# Tuning an antibody against a DUF3343 protein

The target is a DUF3343 domain-containing protein from Intestinimonas.

Target sequence, possibly one domain of the protein: MTYLATFSSQFDSILASRVLQSAGAHSVRLMPVPRELSTACGTCVQFNWDGRPPVVERADGLYQLVDTKWELLQ

Starting antibody Fv: VH: QVQLVQSGAEVKKPGASVKVSCKASGYTSHKYFFHWVRQAPGQGLEWMGETYVKYDILTYNEKFKGKATMTRDTSTSTAYMELSSLRSEDTAVYYCTILSGKEGIEIYWGQGTLVTVSS VL: DIVMTQTPLSLSVTPGQPASISCRSSQSYDVIIAPDAIEWYLQKPGQSPKLLIYKASPDSSGVPDRFSGSGSGTGFTLKISRVEAEDVGVYYCFQFYGLPATFGGGTKLEIK

Folding the sequences together gives this model.
């Protein structure tokens, strides 16, 4: 499943990308916040994970890609 | 202030290993990235890997997996990089550096450690 | 891997004249959002590298205001408004936004 975590700081997004990759997430990728989600942070971490995603520390939000749309999980 | 002091130059034969140290003094935070960078003679800078110190998260450049092993001793604020199965193309200056990636970053570089591999 | 391509490989500049160094990334949207994702380093002869530019600005203590960075997308530029003798060395761009982190190939600056 594909997930997206949003952040208020670039450092937190970089750190989260390293934490997720170390934890076994696949296709970890830093990217701009999609237009449909953003009024705040310019940087997100997209990643693939099997099953329930891990807690992503310091994330403002966590989304799942469902039928081409980002749906808020937390 | 903050200093990164590296171990001295090493001369090794092919097939040996070497362990380079980097002691951070005057720096008390654990919320930073610690990097290793190499520079072969007459060449540019090449990133080898990083550690986020607080969580001890290691990330290697794939080129150096199996060649380099990064470790550290938190009690002495010392990072280590061990190079195994040395070959002549491993001859380089090896730098340690602190990069934080956040605003107002304090960036520090070690003086470099020359490792020479010759038969 | 993200390749950072620097041009020129070397330049020779008369003191007091401007200089410009370019760095281009092989990827656009996945790695580089703004000029502040690129760092610039100077390695003077016989020394360790030093940070010149963070976030397209010489906000680091001790960096002269004649250095400036700019860029967007895949293209980034370091400018020196007036080159001085102490600016001699090799200049590197660097990104650690994407993995592996990568340096540009370097640009050697010499005094004419």

Every structure and binding verdict here is computed, and none is measured.

## The loops around the target helix

Would changing H:tyrosine 52 to phenylalanine and H:lysine 102 to serine give us a better binder? No, the prediction is an equivalent one, so the start remains the working design. (H: and L: mark the heavy and light chains, each numbered sequentially; unprefixed residues are the target's.) Either ring at H:52, in CDR-H2, rests against Phe11 and Leu15 on the target helix, which suggests the hydroxyl is dispensable. H:102, in CDR-H3, has no lasting contact before or after.

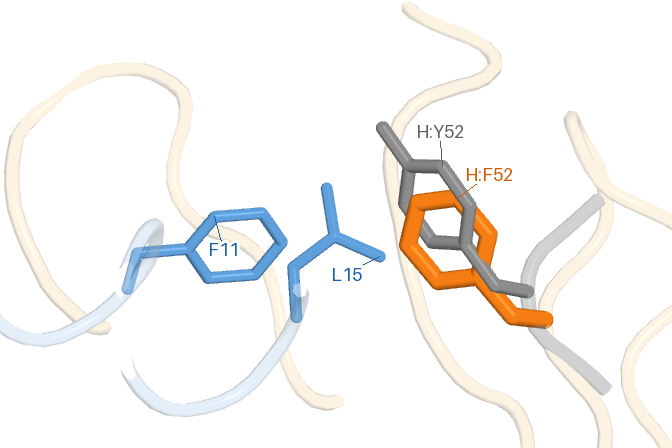
H:tyrosine 52 to phenylalanine beside Phe11 and Leu15, with the old side chain gray, the new one orange and target residues blue. In every panel, a dashed line is a polar contact in that particular model; a bond that most other predictions lack is treated as absent in the text.

Do L:tyrosine 29 to phenylalanine and L:aspartate 30 to asparagine help or harm? They harm predicted binding and are dropped. In CDR-L1, L:Tyr29 has no stable contact and L:Asp30 only grazes Arg29. The variant cannot be placed reliably on the target, so the contacts offer no explanation.

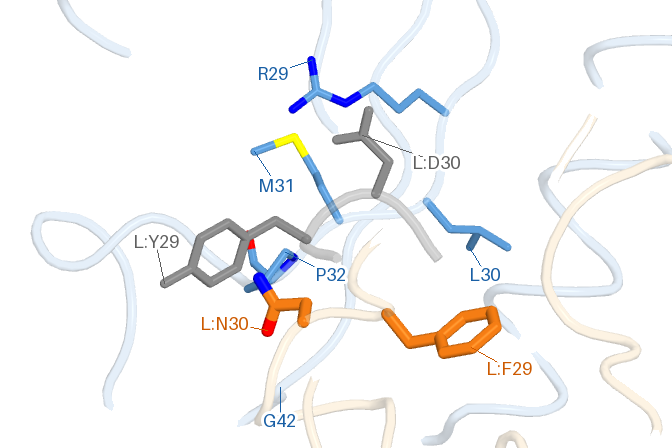
L:tyrosine 29 to phenylalanine and L:aspartate 30 to asparagine, overlaid on the earlier pose near Arg29 and Leu30.

Is H:serine 100 to aspartate with H:glycine 101 to tyrosine a downgrade? No, it is a lateral move in the model, and we keep the working design. Both original CDR-H3 residues just brush Phe11. The tyrosine now lies against it and L:Ile33 picks up Met31, while the aspartate holds on to nothing.

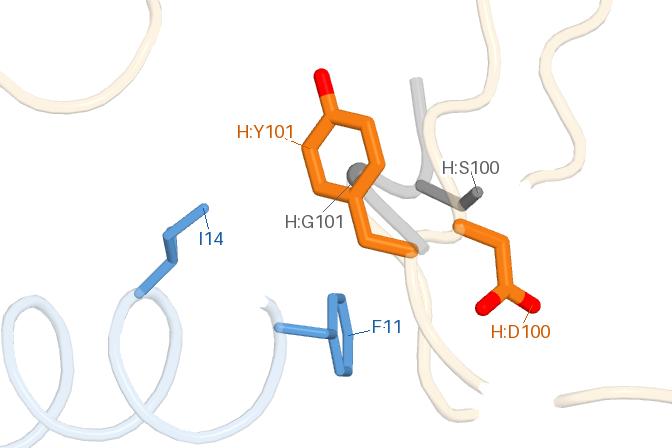
H:serine 100 to aspartate and H:glycine 101 to tyrosine near Phe11 and Ile14.

Does H:isoleucine 57 to glutamine improve affinity? No, predicted affinity drops, and the isoleucine stays. It sits in CDR-H2 against Val19, whereas the glutamine variant finds no convincing pose. A polar amide is probably a poor partner for this greasy spot on the helix.

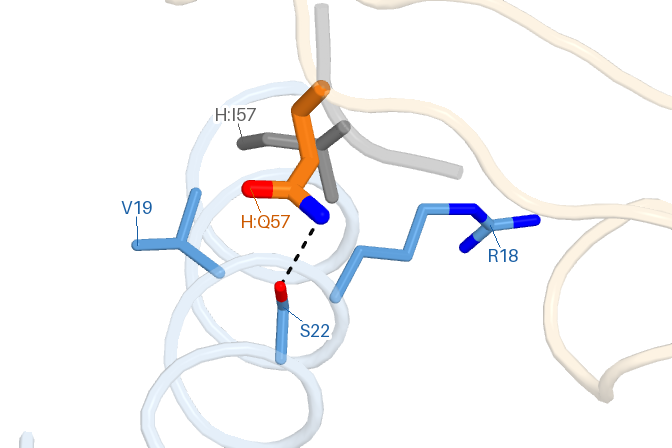
H:isoleucine 57 to glutamine near Arg18, Val19 and Ser22.

How do H:tyrosine 55 to tryptophan and L:tyrosine 97 to tryptophan look? Unremarkable: modelled binding is unchanged, and neither is kept. H:55 trades a hydrogen bond to Glu57 for contact with Leu15 and Val19. In CDR-L3, L:97 retains Gln10, Leu30 and its backbone hydrogen bond to Arg18 but loses Ile14. The gains and losses may cancel.

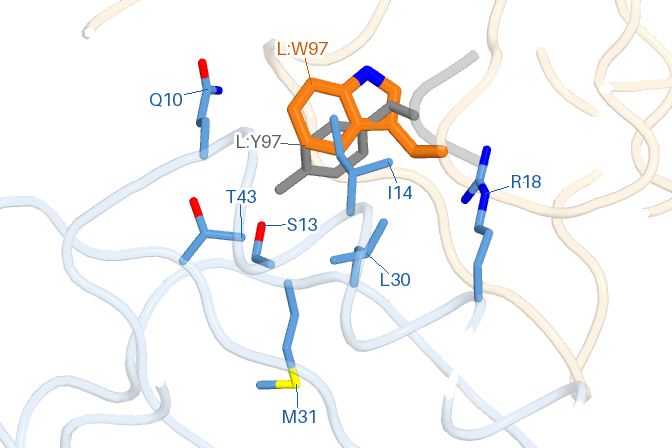
L:tyrosine 97 to tryptophan among Gln10, Ile14, Arg18 and Leu30.

Is H:threonine 59 to glutamine with L:aspartate 30 to tyrosine predicted to bind better? No, it is predicted comparable and goes no further. The longer glutamine skims Arg18, Gln21 and Ser22, which the threonine does not engage, while L:30 loses its faint touch on Arg29. Neither new side chain gets a firm grip.

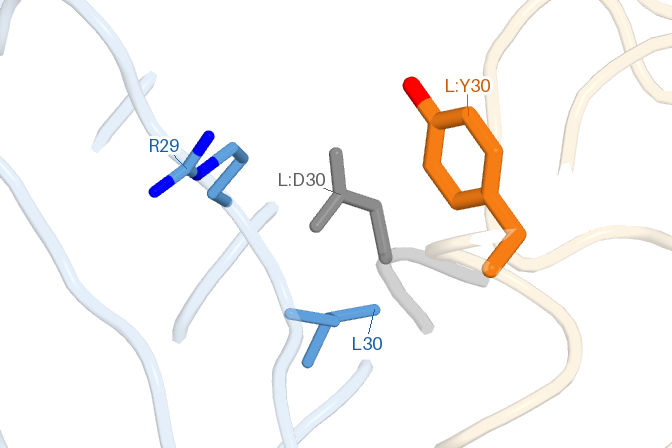
L:aspartate 30 to tyrosine near Arg29 and Leu30.

## The heavy chain around Phe11

Would H:glycine 101 to aspartate and L:tyrosine 97 to isoleucine be worth ordering? The model expects only an equivalent binder, so we pass. The pose shifts, and the aspartate settles against Phe11. L:97 keeps Leu30 but gives up Gln10 and Ile14, and its backbone hydrogen bond moves from Arg18 to Gln21.

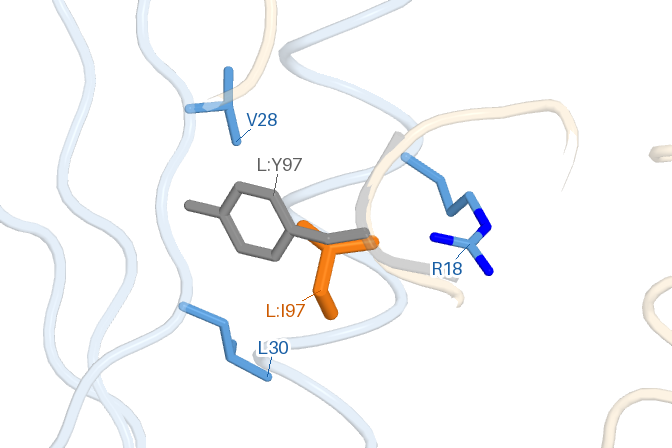
L:tyrosine 97 to isoleucine near Arg18, Val28 and Leu30, with the old binder overlaid on the new pose.

Does H:glycine 101 to glutamate, on its own, help or harm? It helps predicted binding and enters the working design. Where glycine hardly reaches Phe11, glutamate leans on the ring and hydrogen bonds to Ser9. Its long stem and polar tip plausibly suit this mixed surface well enough to offset the like charge of nearby Asp12.

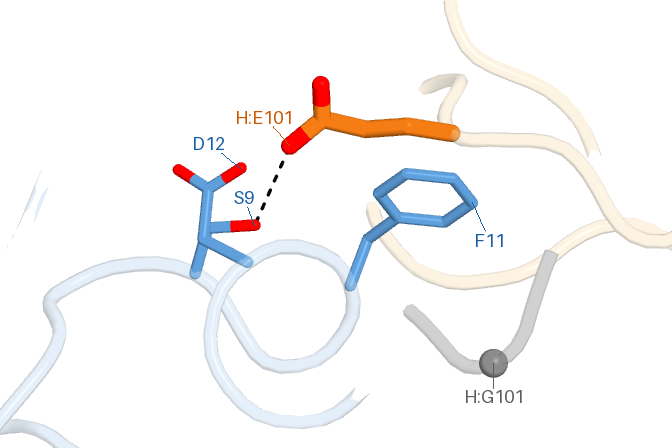
H:glycine 101 to glutamate beside Ser9, Phe11 and Asp12, with the old binder overlaid on the new pose.

Should H:lysine 31 to arginine with H:serine 100 to leucine count as a downgrade? No, it is a predicted upgrade, and both changes carry forward. In CDR-H1, arginine preserves the lysine's contact with Phe11 and its salt bridge to Asp12. It also lies against Arg58, despite their shared charge. H:100 loses its light touch on Phe11. The broad arginine tip is a tempting explanation, but the leucine could be shaping CDR-H3, and this round cannot separate them.

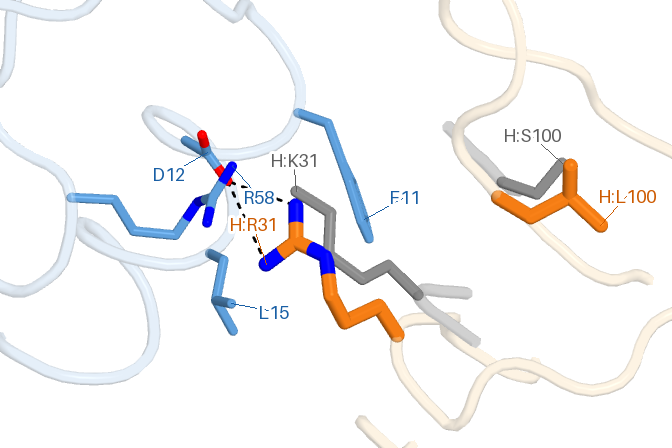
H:lysine 31 to arginine and H:serine 100 to leucine near Phe11, Asp12 and Arg58.

Does affinity improve with H:glutamate 101 to isoleucine and L:phenylalanine 96 to tyrosine? No, computed affinity falls sharply, and both are discarded. Isoleucine cannot make the glutamate's bond to Ser9. L:Phe96 touches Ile14 and binds Arg18 through its backbone, and an added hydroxyl might crowd that site. With no dependable pose for the variant, either change could be responsible.

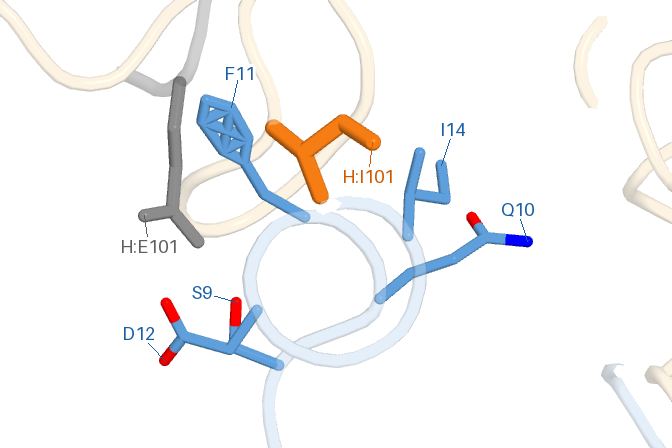
H:glutamate 101 to isoleucine, overlaid on the earlier pose near Ser9, Phe11 and Asp12.

How do H:isoleucine 57 to tyrosine and H:glutamate 101 to methionine look? Poor: predicted binding deteriorates, and the working design stands. The tyrosine leaves Val19 for Arg18 and Ser22. Methionine still covers Phe11 but loses the Ser9 bond. Either loss could matter, and removing the charge beside Asp12 does not rescue the pair.

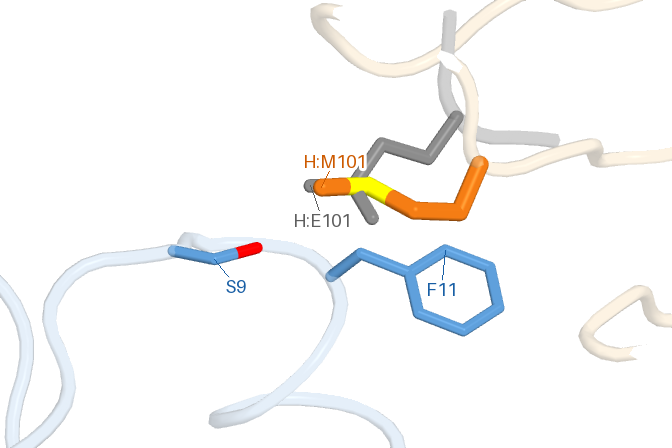
H:glutamate 101 to methionine beside Ser9 and Phe11.

## CDR-L1 and the target strand

Is L:valine 31 to aspartate predicted to be the better binder? No, it comes out comparable, so valine remains. Neither side chain engages the target. Elsewhere, H:Ile105 gains Ile14 and L:Lys55 bonds to Gln10, while H:Arg31 slips off Arg58 and H:Tyr55 off Val19.

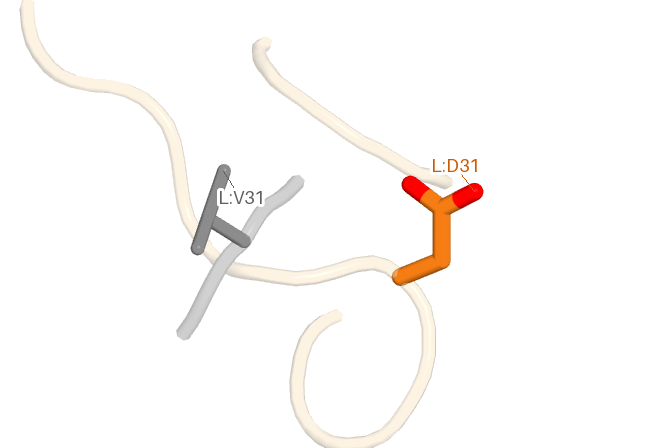
L:valine 31 to aspartate, with the old binder overlaid on the new pose and no target residue close enough to draw.

Would H:isoleucine 57 to leucine and L:alanine 37 to phenylalanine give us a better binder? Yes, a better one by prediction, and both join the working design. Leucine keeps Val19 and adds Arg18. Alanine has no stable contact, but the phenylalanine reaches Met31, Pro32 and Thr43, a largely nonpolar patch on the strands that should suit a ring. L:Tyr29 also comes to rest on Arg29. Neither change is tested alone, so the credit is shared. H:Glu101 loses its bond to Ser9, which suggests that bond is not essential.

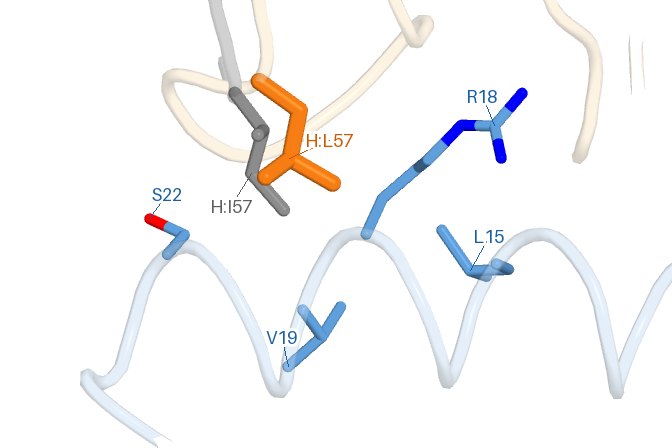
H:isoleucine 57 to leucine near Leu15, Arg18, Val19 and Ser22.

Do H:glutamate 106 to phenylalanine and L:isoleucine 33 to valine help or harm? They harm modelled binding and are left behind. Neither position, in CDR-H3 or CDR-L1, holds the target before or after, so the contacts do not explain the drop.

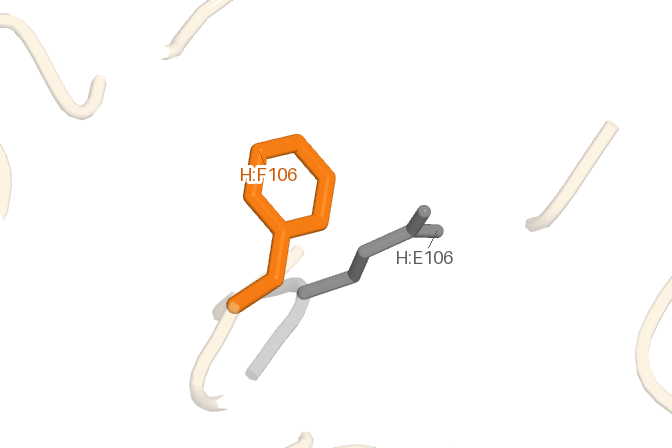
H:glutamate 106 to phenylalanine, with the old binder overlaid on the new pose and no target residue close enough to draw.

Is L:tyrosine 29 to phenylalanine with L:isoleucine 32 to glutamate a downgrade? Yes, a predicted downgrade, and we keep neither. By now L:Tyr29 touches and hydrogen bonds to both Ser27 and Arg29, and phenylalanine loses all of that. L:Ile32 lies across Arg29, Met31 and Pro32 and pairs its backbone with Leu30, whereas glutamate merely grazes Arg29. L:Phe37 also loses Pro32, though L:Val31 gains Arg29. The loop seems to loosen from the strand.

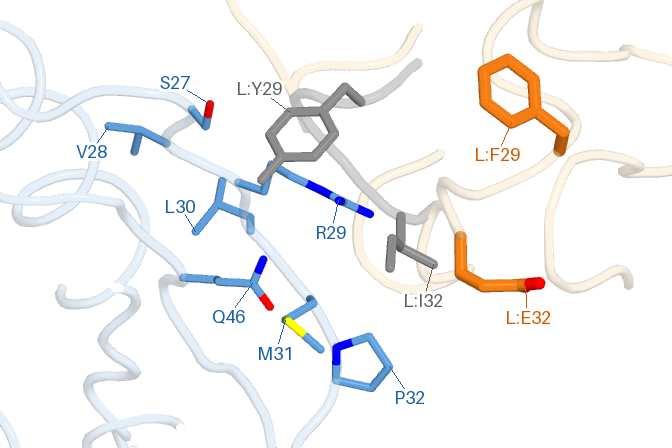
L:tyrosine 29 to phenylalanine and L:isoleucine 32 to glutamate along the target from Ser27 to Pro32.

Do H:lysine 102 to serine and L:isoleucine 33 to valine improve affinity? No, expected affinity is steady, and the working design is unchanged. H:102 again stays clear of the target. The valine gains Pro32, but L:Tyr29 stops resting on Arg29 and L:Phe37 leaves Thr43. Since valine is tolerated here, H:106 becomes the likelier cause of the drop when those two changed together.

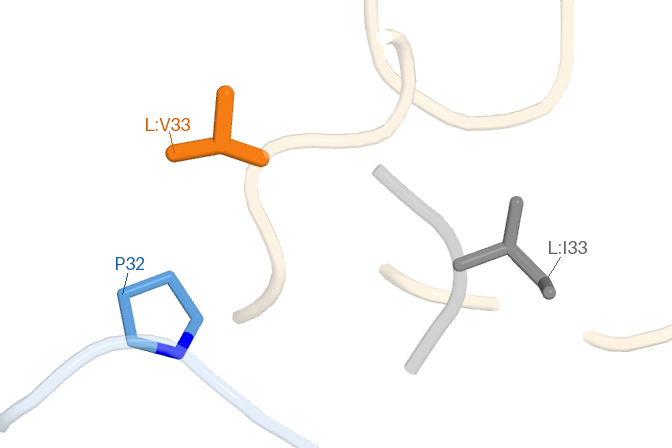
L:isoleucine 33 to valine beside Pro32, with the old binder overlaid on the new pose.

## CDR-H1 and CDR-H2

How do H:arginine 31 to valine and H:phenylalanine 33 to valine look? Very poor: predicted binding deteriorates badly, and both are rejected. H:Arg31 supplies the Asp12 salt bridge and touches Phe11 and Arg58, while H:Phe33 spans Phe11, Ile14, Leu15 and Arg18. Neither valine keeps any of these contacts, probably because it is too short. The losses spread, with H:Tyr52 leaving Phe11, H:Ile105 leaving Gln10, and L:Phe37 trading Met31 for Gln10.

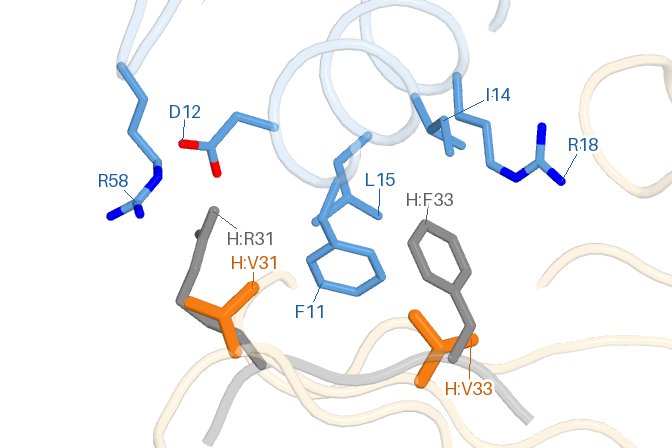
H:arginine 31 to valine and H:phenylalanine 33 to valine facing Phe11, Asp12, Leu15 and Arg18.

Is H:leucine 58 to threonine predicted to bind better? No, it is predicted comparable, and leucine stays. This CDR-H2 position has no lasting target contact with either side chain. H:Leu57 gains Ser22 and H:Glu101 recovers its Ser9 bond, without a net benefit.

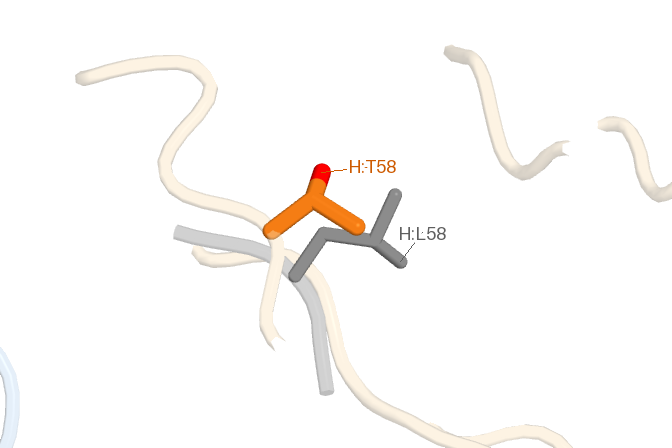
H:leucine 58 to threonine, with no target residue close enough to draw.

## The whole interface

The best design carries H:Arg31, H:Leu57, H:Leu100, H:Glu101 and L:Phe37. It is predicted to bind far better than the start, with moderate confidence in the modelled interface.

Final sequence: VH: QVQLVQSGAEVKKPGASVKVSCKASGYTSHRYFFHWVRQAPGQGLEWMGETYVKYDLLTYNEKFKGKATMTRDTSTSTAYMELSSLRSEDTAVYYCTILLEKEGIEIYWGQGTLVTVSS VL: DIVMTQTPLSLSVTPGQPASISCRSSQSYDVIIAPDFIEWYLQKPGQSPKLLIYKASPDSSGVPDRFSGSGSGTGFTLKISRVEAEDVGVYYCFQFYGLPATFGGGTKLEIK

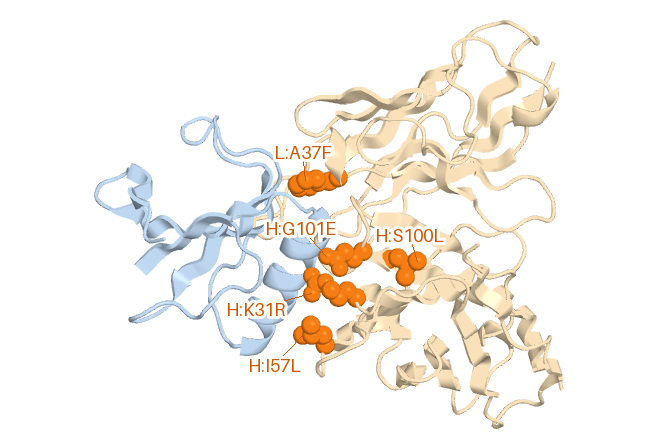
The final complex, with the target pale blue, the binder pale orange and side chains that differ from the start as orange spheres.

On the helix, the predictions favor rings at H:33 and H:52 over Phe11 and Leu15, and an aliphatic side chain at H:57 against Val19. They favor long, charged residues alongside: H:Arg31 pairs with Asp12, and H:Glu101 rests on Phe11 and, in the final model, pairs with Arg58. Arg18 is held by a salt bridge from H:Glu50, which is never varied, and by the backbones of L:96 and L:97, where the latter tolerates other side chains.

On the strands, the predictions favor L:Tyr29 by Ser27 and Arg29, with hydrophobic L:Ile32 and L:Phe37 over Met31 and Pro32.

They argue against glutamine at H:57 and, on evidence from paired changes, against shrinking H:31 and H:33, replacing H:Glu101 with a nonpolar residue, removing the L:Tyr29 hydroxyl or putting a charge at L:32.